Researcher: The target is the acid stress-induced BolA-like protein IbaG/YrbA, from Gammaproteobacteria.
Target sequence, possibly one domain of the protein: MSADEVKALLEQALPDTTFEVEGGGAKFSVRAIGDIFAGKRPVQRQQTIYGVLNDKIASGEIHAVTMALFTPDEWSAQEN
Starting minibinder: SKLEELFLELKILIEDYINLFKQYADIFKKKMEKGPKDPKELLRRFREHMEAMRENAKRDISKVIKAIKAQ

Modelled complex:
């Protein structure tokens, strides 16, 4: 799969969340910014992403995904 | 105290990751038990998946340790 295809899957499933995806072949890095992560612990946030990509991981189209997952407030604090 | 909160956060974070690793190890074990067409490829996919999860864990744990050191 391409990074653009992975980004499209994520955007389709989570339309209120902003994604940047890098990588290719079967290994990807995802940065996500969304209110959906509010109140979720780090692993719970990752499982939200895995839930969207689960079929591709099961098929072997995706082997590895690293993640950086933020609420909008957390992302804004990072810039200061 | 803030330090007590951070150590509790660290404990929970580690427990969450242990459970996540166990979940995916069990998924891989079940796939291997079904007699996969290419066991070497399945093992490679599993290893790459676990390595990515390890990198995610290292990043998250490092953030909490840094916060503890700042106290």
């Amino acid at each position: 799969m391409s990074a653009d295809e992975v980004k499209a899957l994520l955007e389709q499933a989570l339309p209120d969340t902003t994604f940047e995806v890098e990588g290719g072949g079967a290994k990807f890095s995802v940065r996500a910014i969304g209110d959906i992560f509010a109140g979720k612990r780090p692993v719970q946030r990752q499982q939200t992403i895995y839930g969207v990509l689960n079929d591709k991981i099961a098929s072997g189209e995706i082997h590895a995904v690293t993640m950086a997952l933020f609420t909008p407030d957390e992302w804004s604090a990072q810039e200061n | 105290s803030k330090l007590e909160e951070l150590f509790l956060e660290l404990k929970i974070l580690i427990e969450d990751y242990i459970n996540l690793f166990k979940q995916y190890a069990d998924i891989f074990k079940k796939k291997m038990e079904k007699g996969p067409k290419d066991p070497k490829e399945l093992l490679r996919r599993f290893r790459e998946h676990m390595e990515a999860m390890r990198e995610n864990a290292k990043r998250d744990i490092s953030k909490v340790i840094k916060a503890i050191k700042a106290q």
Every structure and binding call discussed here is a computed estimate of interface quality, with no experiment behind it. The first mutant has two changes: L to K at position 8 in helix 1, and N to D at position 56 in helix 2. L8 has no steady target contact. N56 lies against target Q46 and T66, and its side chain hydrogen-bonds to the backbone of V65 and M67. What happens?

Modeller: The mutant is predicted to weaken binding greatly, so the starting design stays the working design. The model cannot place it reliably, so there are no new contacts to read. D adds a negative charge where a neutral side chain meets the target backbone, which may be the trouble, but K8 could share the blame.

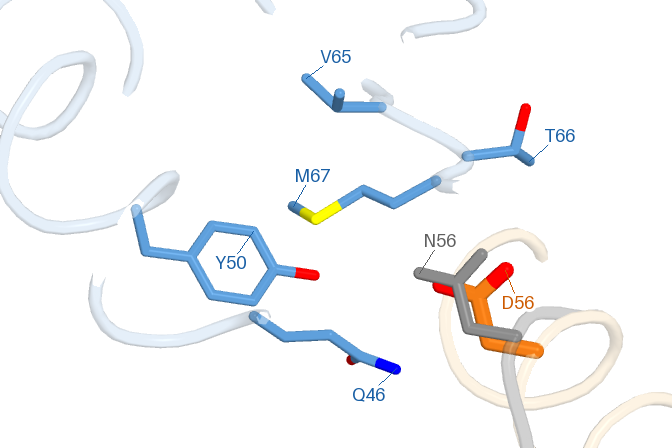
N to D at position 56, laid onto the earlier pose, near target Q46, Y50, V65, T66 and M67; old side chain gray, new one orange, target residues blue. The close-ups each come from a single predicted structure, whose polar contacts are dashed; the description keeps to bonds found in a majority of the models.

Researcher: Next, E to R at position 41 and K to R at position 63, both in helix 2. E41 only grazes target H63, and K63 only grazes F70.

Modeller: By the model, this mutant is less likely to bind, and the working design is unchanged. R41 loses its slight contact, while R63 still just brushes F70. Placing a positive charge at 41 may be unfavorable, but contacts this weak explain little.

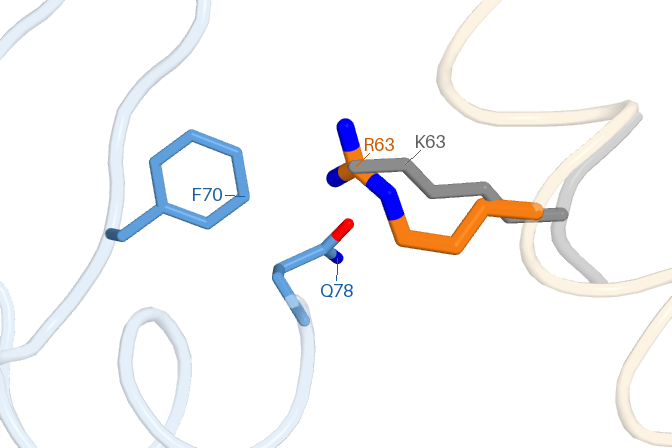
K to R at position 63, with target F70 and Q78.

Researcher: What about a single change in helix 1, L to G at position 13? L13 rests on target P42.

Modeller: It is expected to be a much weaker binder, so L13 stays. G13 has no steady target contact, although the binder's D60 now leans on P42. The likely reason is that G has no side chain to cover nonpolar P42.

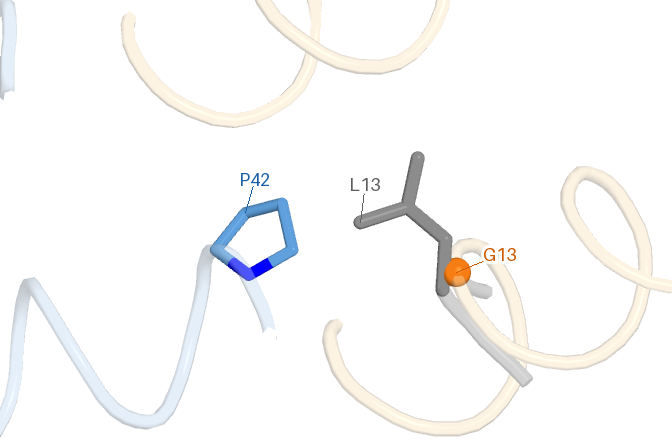
L to G at position 13, with target P42.

Researcher: Now two changes in helix 1: Y to W at position 17 and Q to L at position 23. Y17 touches target V43 and Q46 and hydrogen-bonds to Q46. Q23 hydrogen-bonds to Q47.

Modeller: Binding is predicted to weaken greatly, and the mutant is dropped. No trustworthy pose emerges. W is bulkier than Y, and L cannot hydrogen-bond to Q47 through its side chain; either could hurt, and the pair doesn't separate them.

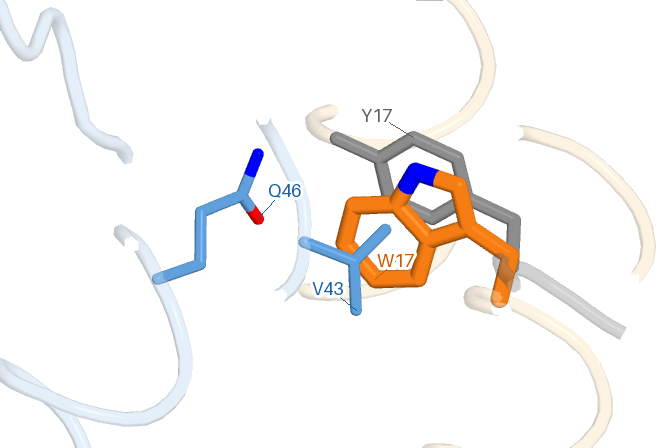
Y to W at position 17, with target V43 and Q46.

Researcher: Suppose position 23 changes alone, from Q to E. That puts the hydrogen bond to target Q47 at stake.

Modeller: This mutant is more likely to bind, by the model, and becomes the working design. Yet E23 now only skims Q47. Elsewhere, Y24 gains a hydrogen bond to target N54, while the H49 side chain loses one to the backbone of H63. E is polar like Q but negatively charged; the contacts don't show why that helps.

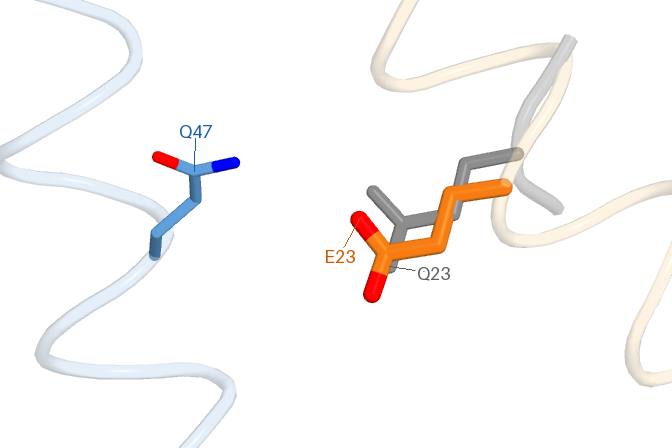
Q to E at position 23, with target Q47.

Researcher: With E23 in place, the next change is Y to R at position 24 in helix 1. Y24 hydrogen-bonds to target N54.

Modeller: The prediction hardly moves, so Y24 stays in the working design. R24 makes only light contact with N54 and I57. Both side chains are long and polar at the tip, which may be why the swap is tolerated.

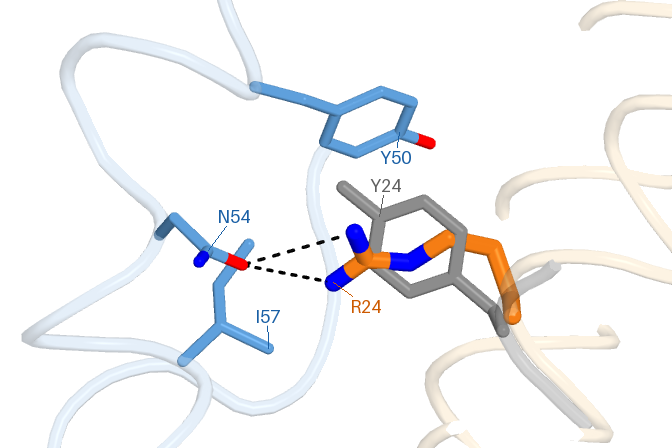
Y to R at position 24, with target Y50, N54 and I57.

Researcher: Now I to E at position 12 together with Y to H at position 17, both in helix 1. I12 lies against target R41. Y17 touches V43 and Q46, with a hydrogen bond to Q46.

Modeller: The pair is predicted to strengthen binding, and both changes carry forward. E12 still lies against R41 and adds a salt bridge, as opposite charges allow. H17 keeps V43 but gives up Q46. The new salt bridge is a plausible reason for the gain, though the smaller ring at 17 may matter as much.

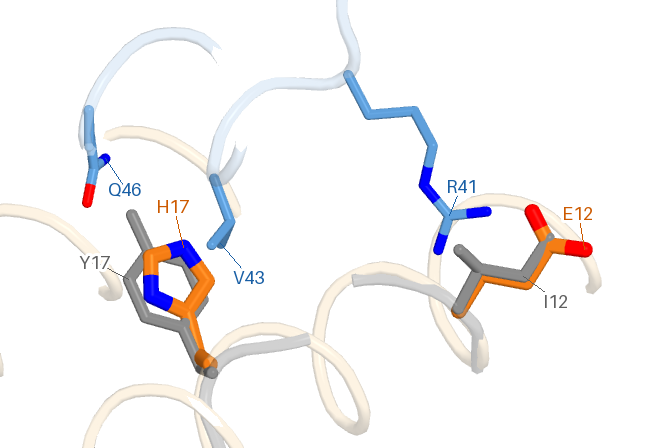
Y to H at position 17 and I to E at position 12, with target R41, V43 and Q46.

Researcher: Does position 17 tolerate a return from H to Y, if K also becomes R at position 31, further along helix 1? H17 touches target V43, and the K31 side chain hydrogen-bonds to the backbone of A58.

Modeller: It is expected to be a far weaker binder, so H17 and K31 remain. Y17 recovers its contact and hydrogen bond with Q46, and R31 rests on A58 without the backbone bond. The R45 side chain trades a bond to the backbone of I57 for one to S59. The recovered contacts don't explain the drop. Y may simply be too large here now, but R31 is a suspect too.

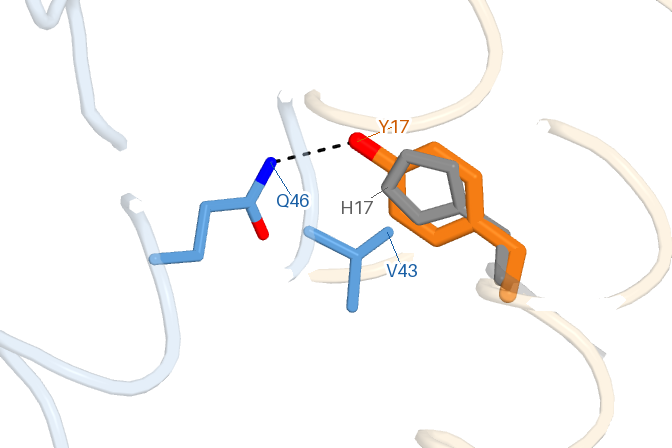
H to Y at position 17, with target V43 and Q46.

Researcher: Then Y to R at position 24 again, this time in the newer working design. Y24 now rests on target Y50 and hydrogen-bonds to N54.

Modeller: Again there is no real difference in predicted binding, and Y24 stays. R24 keeps the bond to N54 but not the contact with Y50. E23 gains a hydrogen bond to Q47 and the H49 side chain one to the backbone of H63, while R45 loses its bonds to the backbone of I57 and A58. These gains and losses may roughly cancel.

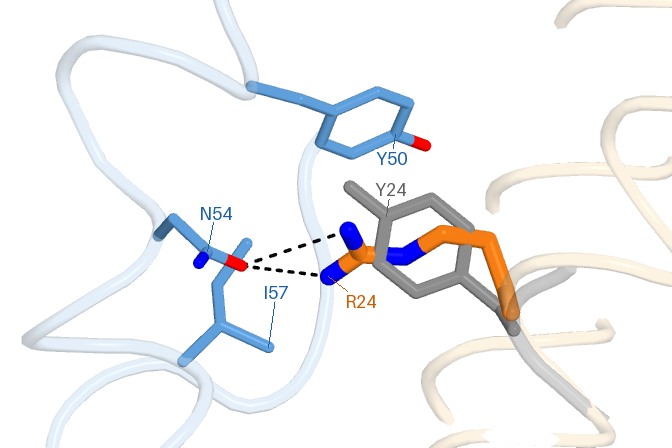
Y to R at position 24 in the newer working design, with target Y50, N54 and I57.

Researcher: Back to helix 2, with N to Q at position 56. N56 now touches target Q46, T66 and M67, and its side chain bonds to the backbone of V65 and M67.

Modeller: This mutant is less likely to bind, by the model, and N56 stays. Q56 keeps Q46, M67 and the bond to the M67 backbone, but loses T66 and the bond to V65. D60 also loses its contact with P42. Q has the same amide group on a longer chain, so the extra length probably costs the fit.

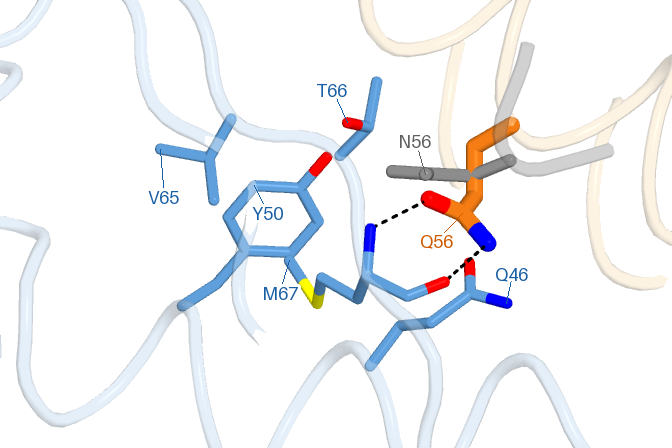
N to Q at position 56, with target Q46, Y50, V65, T66 and M67.

Researcher: And S to G at position 62, near the end of helix 2? S62 has no steady target contact.

Modeller: Predicted binding is essentially level, and S62 is kept. G62 makes no steady contact either, which fits a position that takes little part in the interface.

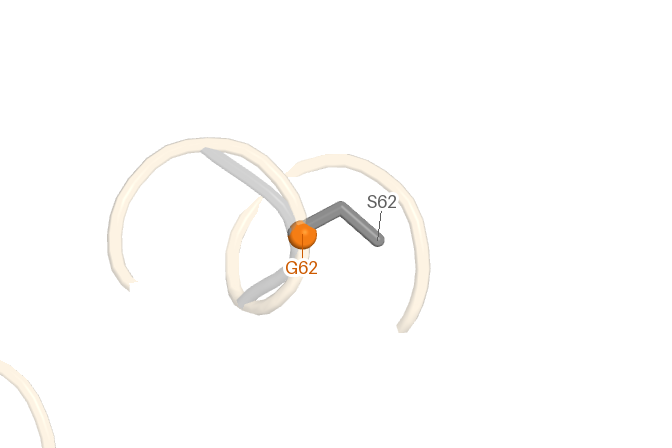
S to G at position 62, with no target residue close enough to be drawn.

Researcher: Two changes in helix 2 come next: M to Y at position 53 and N to S at position 56. M53 just brushes target Y50, and N56 has the contacts described for the Q change.

Modeller: Binding is predicted to weaken greatly, so neither change is kept. The mutant has no dependable pose. S is shorter than N and may not reach the same backbone groups, but the larger Y53 could also be at fault.

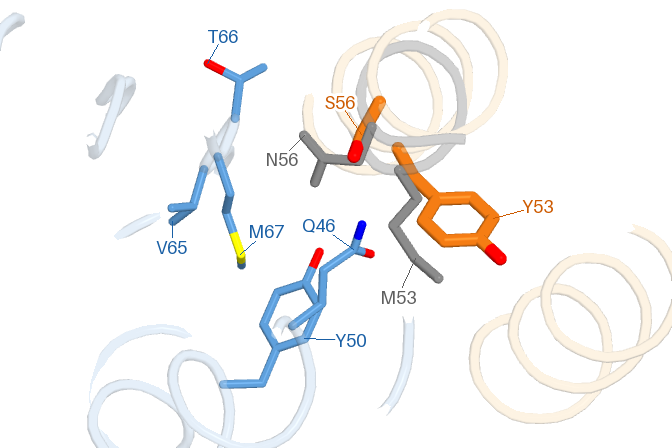
N to S at position 56 and M to Y at position 53, laid onto the earlier pose, with target Q46, Y50, V65, T66 and M67.

Researcher: How much does the salt bridge at position 12 matter? This mutant changes E to V there and E to L at position 41. E12 lies against target R41 and pairs with its charge; E41 lightly touches H63.

Modeller: The model sees almost no change, and the working design stands. V12 still lies against R41 without the salt bridge, L41 still lightly touches H63, and L20 loses its contact with Q47. The salt bridge may therefore add little, unless L41 makes up for its loss.

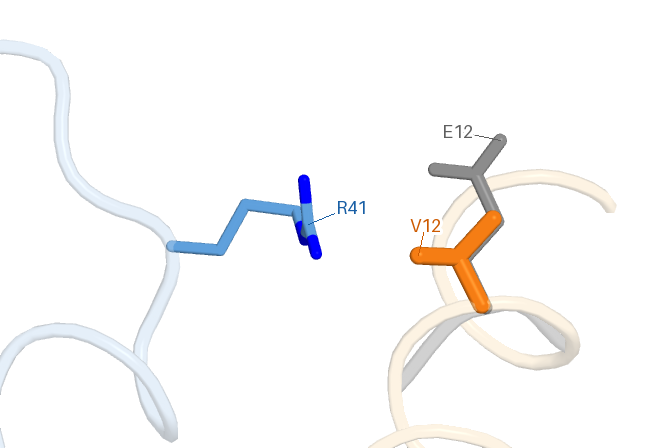
E to V at position 12, with target R41.

Researcher: Here N to S at position 56 returns, paired with R to Q at position 59 in helix 2. N56 has the same contacts as before, and R59 rests on target A68.

Modeller: It is expected to be a much weaker binder and is set aside. Its placement is too uncertain to give contacts. The short S56 is again a likely cause, but Q59, which loses a positive charge, can't be cleared.

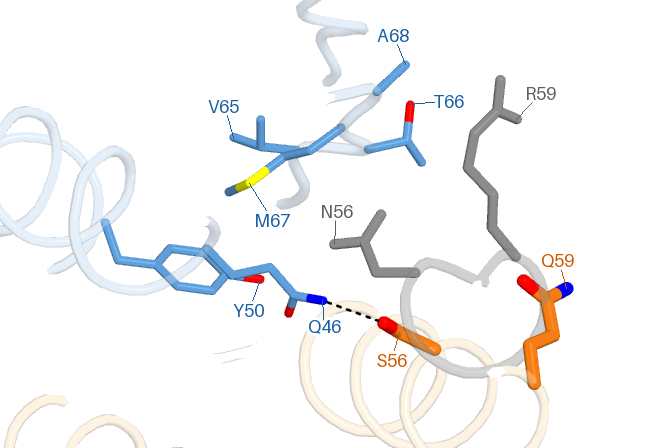
N to S at position 56 and R to Q at position 59, with target Q46, Y50, V65, T66, M67 and A68.

Researcher: Position 56 alone, then, from N to K, with the same contacts at stake.

Modeller: By the model, this mutant is far less likely to bind, and N56 stays. The pose can't be trusted. With no second change to share the blame, the longer, positively charged K itself looks unsuited to this spot.

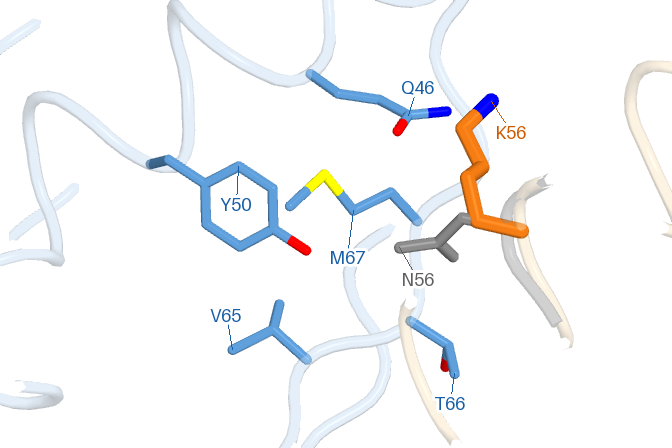
N to K at position 56, laid onto the earlier pose, with target Q46, Y50, V65, T66 and M67.

Researcher: Now E to D at position 41 and R to F at position 45, both in helix 2. E41 lightly touches target H63. R45 lies against G60 and H63, and its side chain bonds to the backbone of I57 and A58.

Modeller: A large loss in binding is predicted, so the mutant goes no further. F45 rests on I57, G60 and H63 but makes no hydrogen bonds, and D41 has no steady contact. Nearby, Y24 loses its bond to N54, E48 its contact with H63 and H49 its contact with Y50, though the H49 side chain gains a bond to the H63 backbone. A bulky nonpolar ring may suit this polar spot poorly, with D41 a lesser suspect.

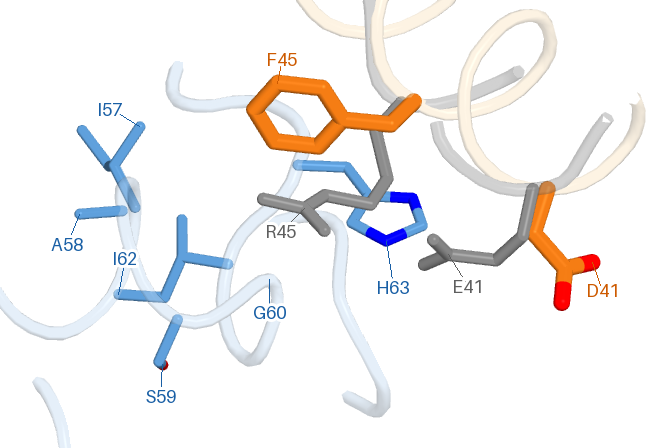
R to F at position 45 and E to D at position 41, with target I57, A58, S59, G60, I62 and H63.

Researcher: What if R45 becomes A while A becomes K at position 52, also in helix 2? R45 has the contacts just described, and A52 rests on target A64.

Modeller: This mutant is predicted to bind much more weakly, and both original residues stay. The model finds no pose worth reading. A long, charged K against small, nonpolar A64 is a plausible problem, but A45 also strips away a polar side chain.

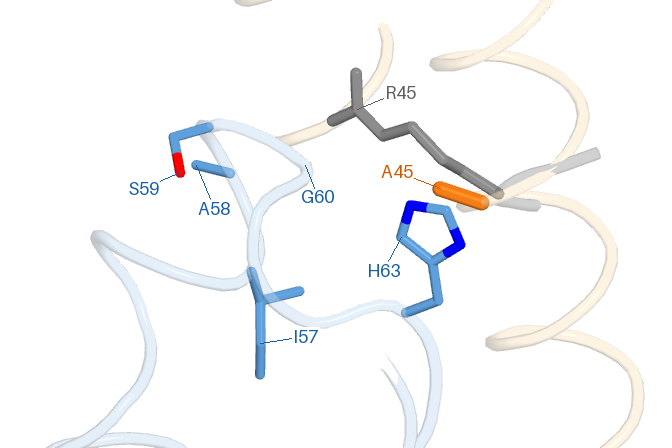
R to A at position 45, with target I57, A58, S59, G60 and H63.

Researcher: Y to R at position 24 comes up once more, now with K to L at position 31. Y24 rests on target Y50 and bonds to N54; the K31 side chain bonds to the backbone of A58.

Modeller: Together they are predicted to strengthen binding, and both enter the working design. R24 keeps Y50 and N54, while L31 rests on A58 without the backbone bond. L20 also reaches Y50, E23 bonds to Q47 and F28 touches I57. As R24 alone changes little, L31 is the likelier source, perhaps through nonpolar contact with A58, but it isn't tested alone.

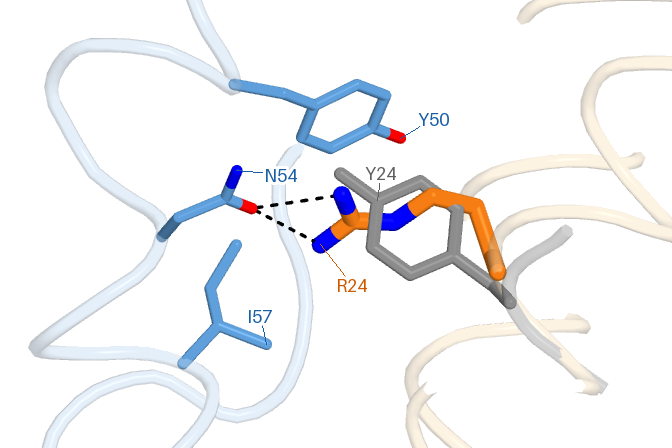
Y to R at position 24, with target Y50, N54 and I57.

Researcher: With those in place, consider R to Q at position 45. R45 touches target G60 and H63, and its side chain bonds to the backbone of I57 and A58.

Modeller: Predicted binding stays about where it is, so R45 is kept. Q45 holds only H63, while the H49 side chain gains a bond to the backbone of H63. Q is still polar, which may be enough here.

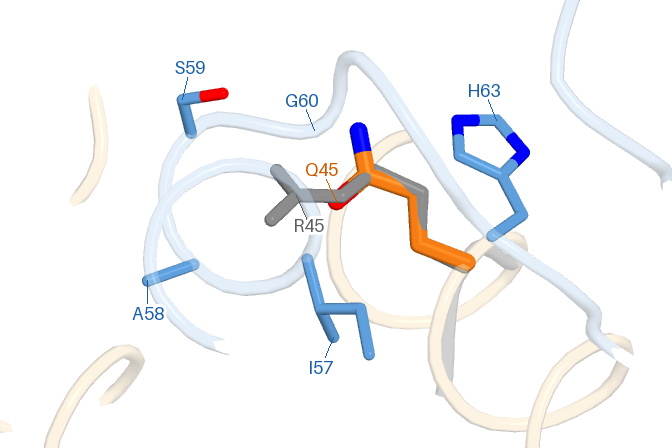
R to Q at position 45, with target I57, A58, S59, G60 and H63.

Researcher: Which design stands at the end?

Modeller: The best is the working design with E12, H17, E23, R24 and L31, expected to be a far stronger binder than the start.
Final sequence: SKLEELFLELKELIEDHINLFKERADIFKKLMEKGPKDPKELLRRFREHMEAMRENAKRDISKVIKAIKAQ

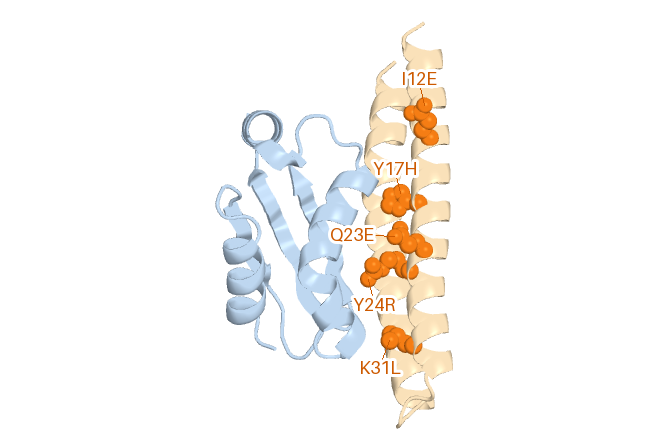
The whole final complex, target pale blue and binder pale orange, with the side chains that differ from the start as orange spheres.

Researcher: So what does this target want from a binder?

Modeller: The predictions favor two helices with different jobs. On helix 1, position 13 needs a nonpolar side chain such as L over target P42; G there is costly. D16 pairs with R41 and L20 covers V43, Q47 and Y50, though neither is tested by a change. Position 17 seems to prefer H to the larger Y or W, but always alongside another change. E is favored over Q at 23, R and Y are about equal at 24, and nonpolar L looks promising at 31, against A58.

On helix 2, N56 is the most demanding position: Q and K each weaken predicted binding alone, and D and S do so in company. It calls for a neutral, polar side chain of just that length, facing the backbone of V65 and M67. Position 45 accepts R or Q near H63, while A and F look risky, though neither is tested alone. A small residue such as A seems right at 52, beside A64. E48, which pairs with K27, and H49, which meets Y50, I57 and H63, are untested but central to the modelled contact.

Above all, the predictions advise against resizing or charging position 56, and against judging a change by its contacts alone: E23 and H17 both arrive in improved mutants while giving up contacts.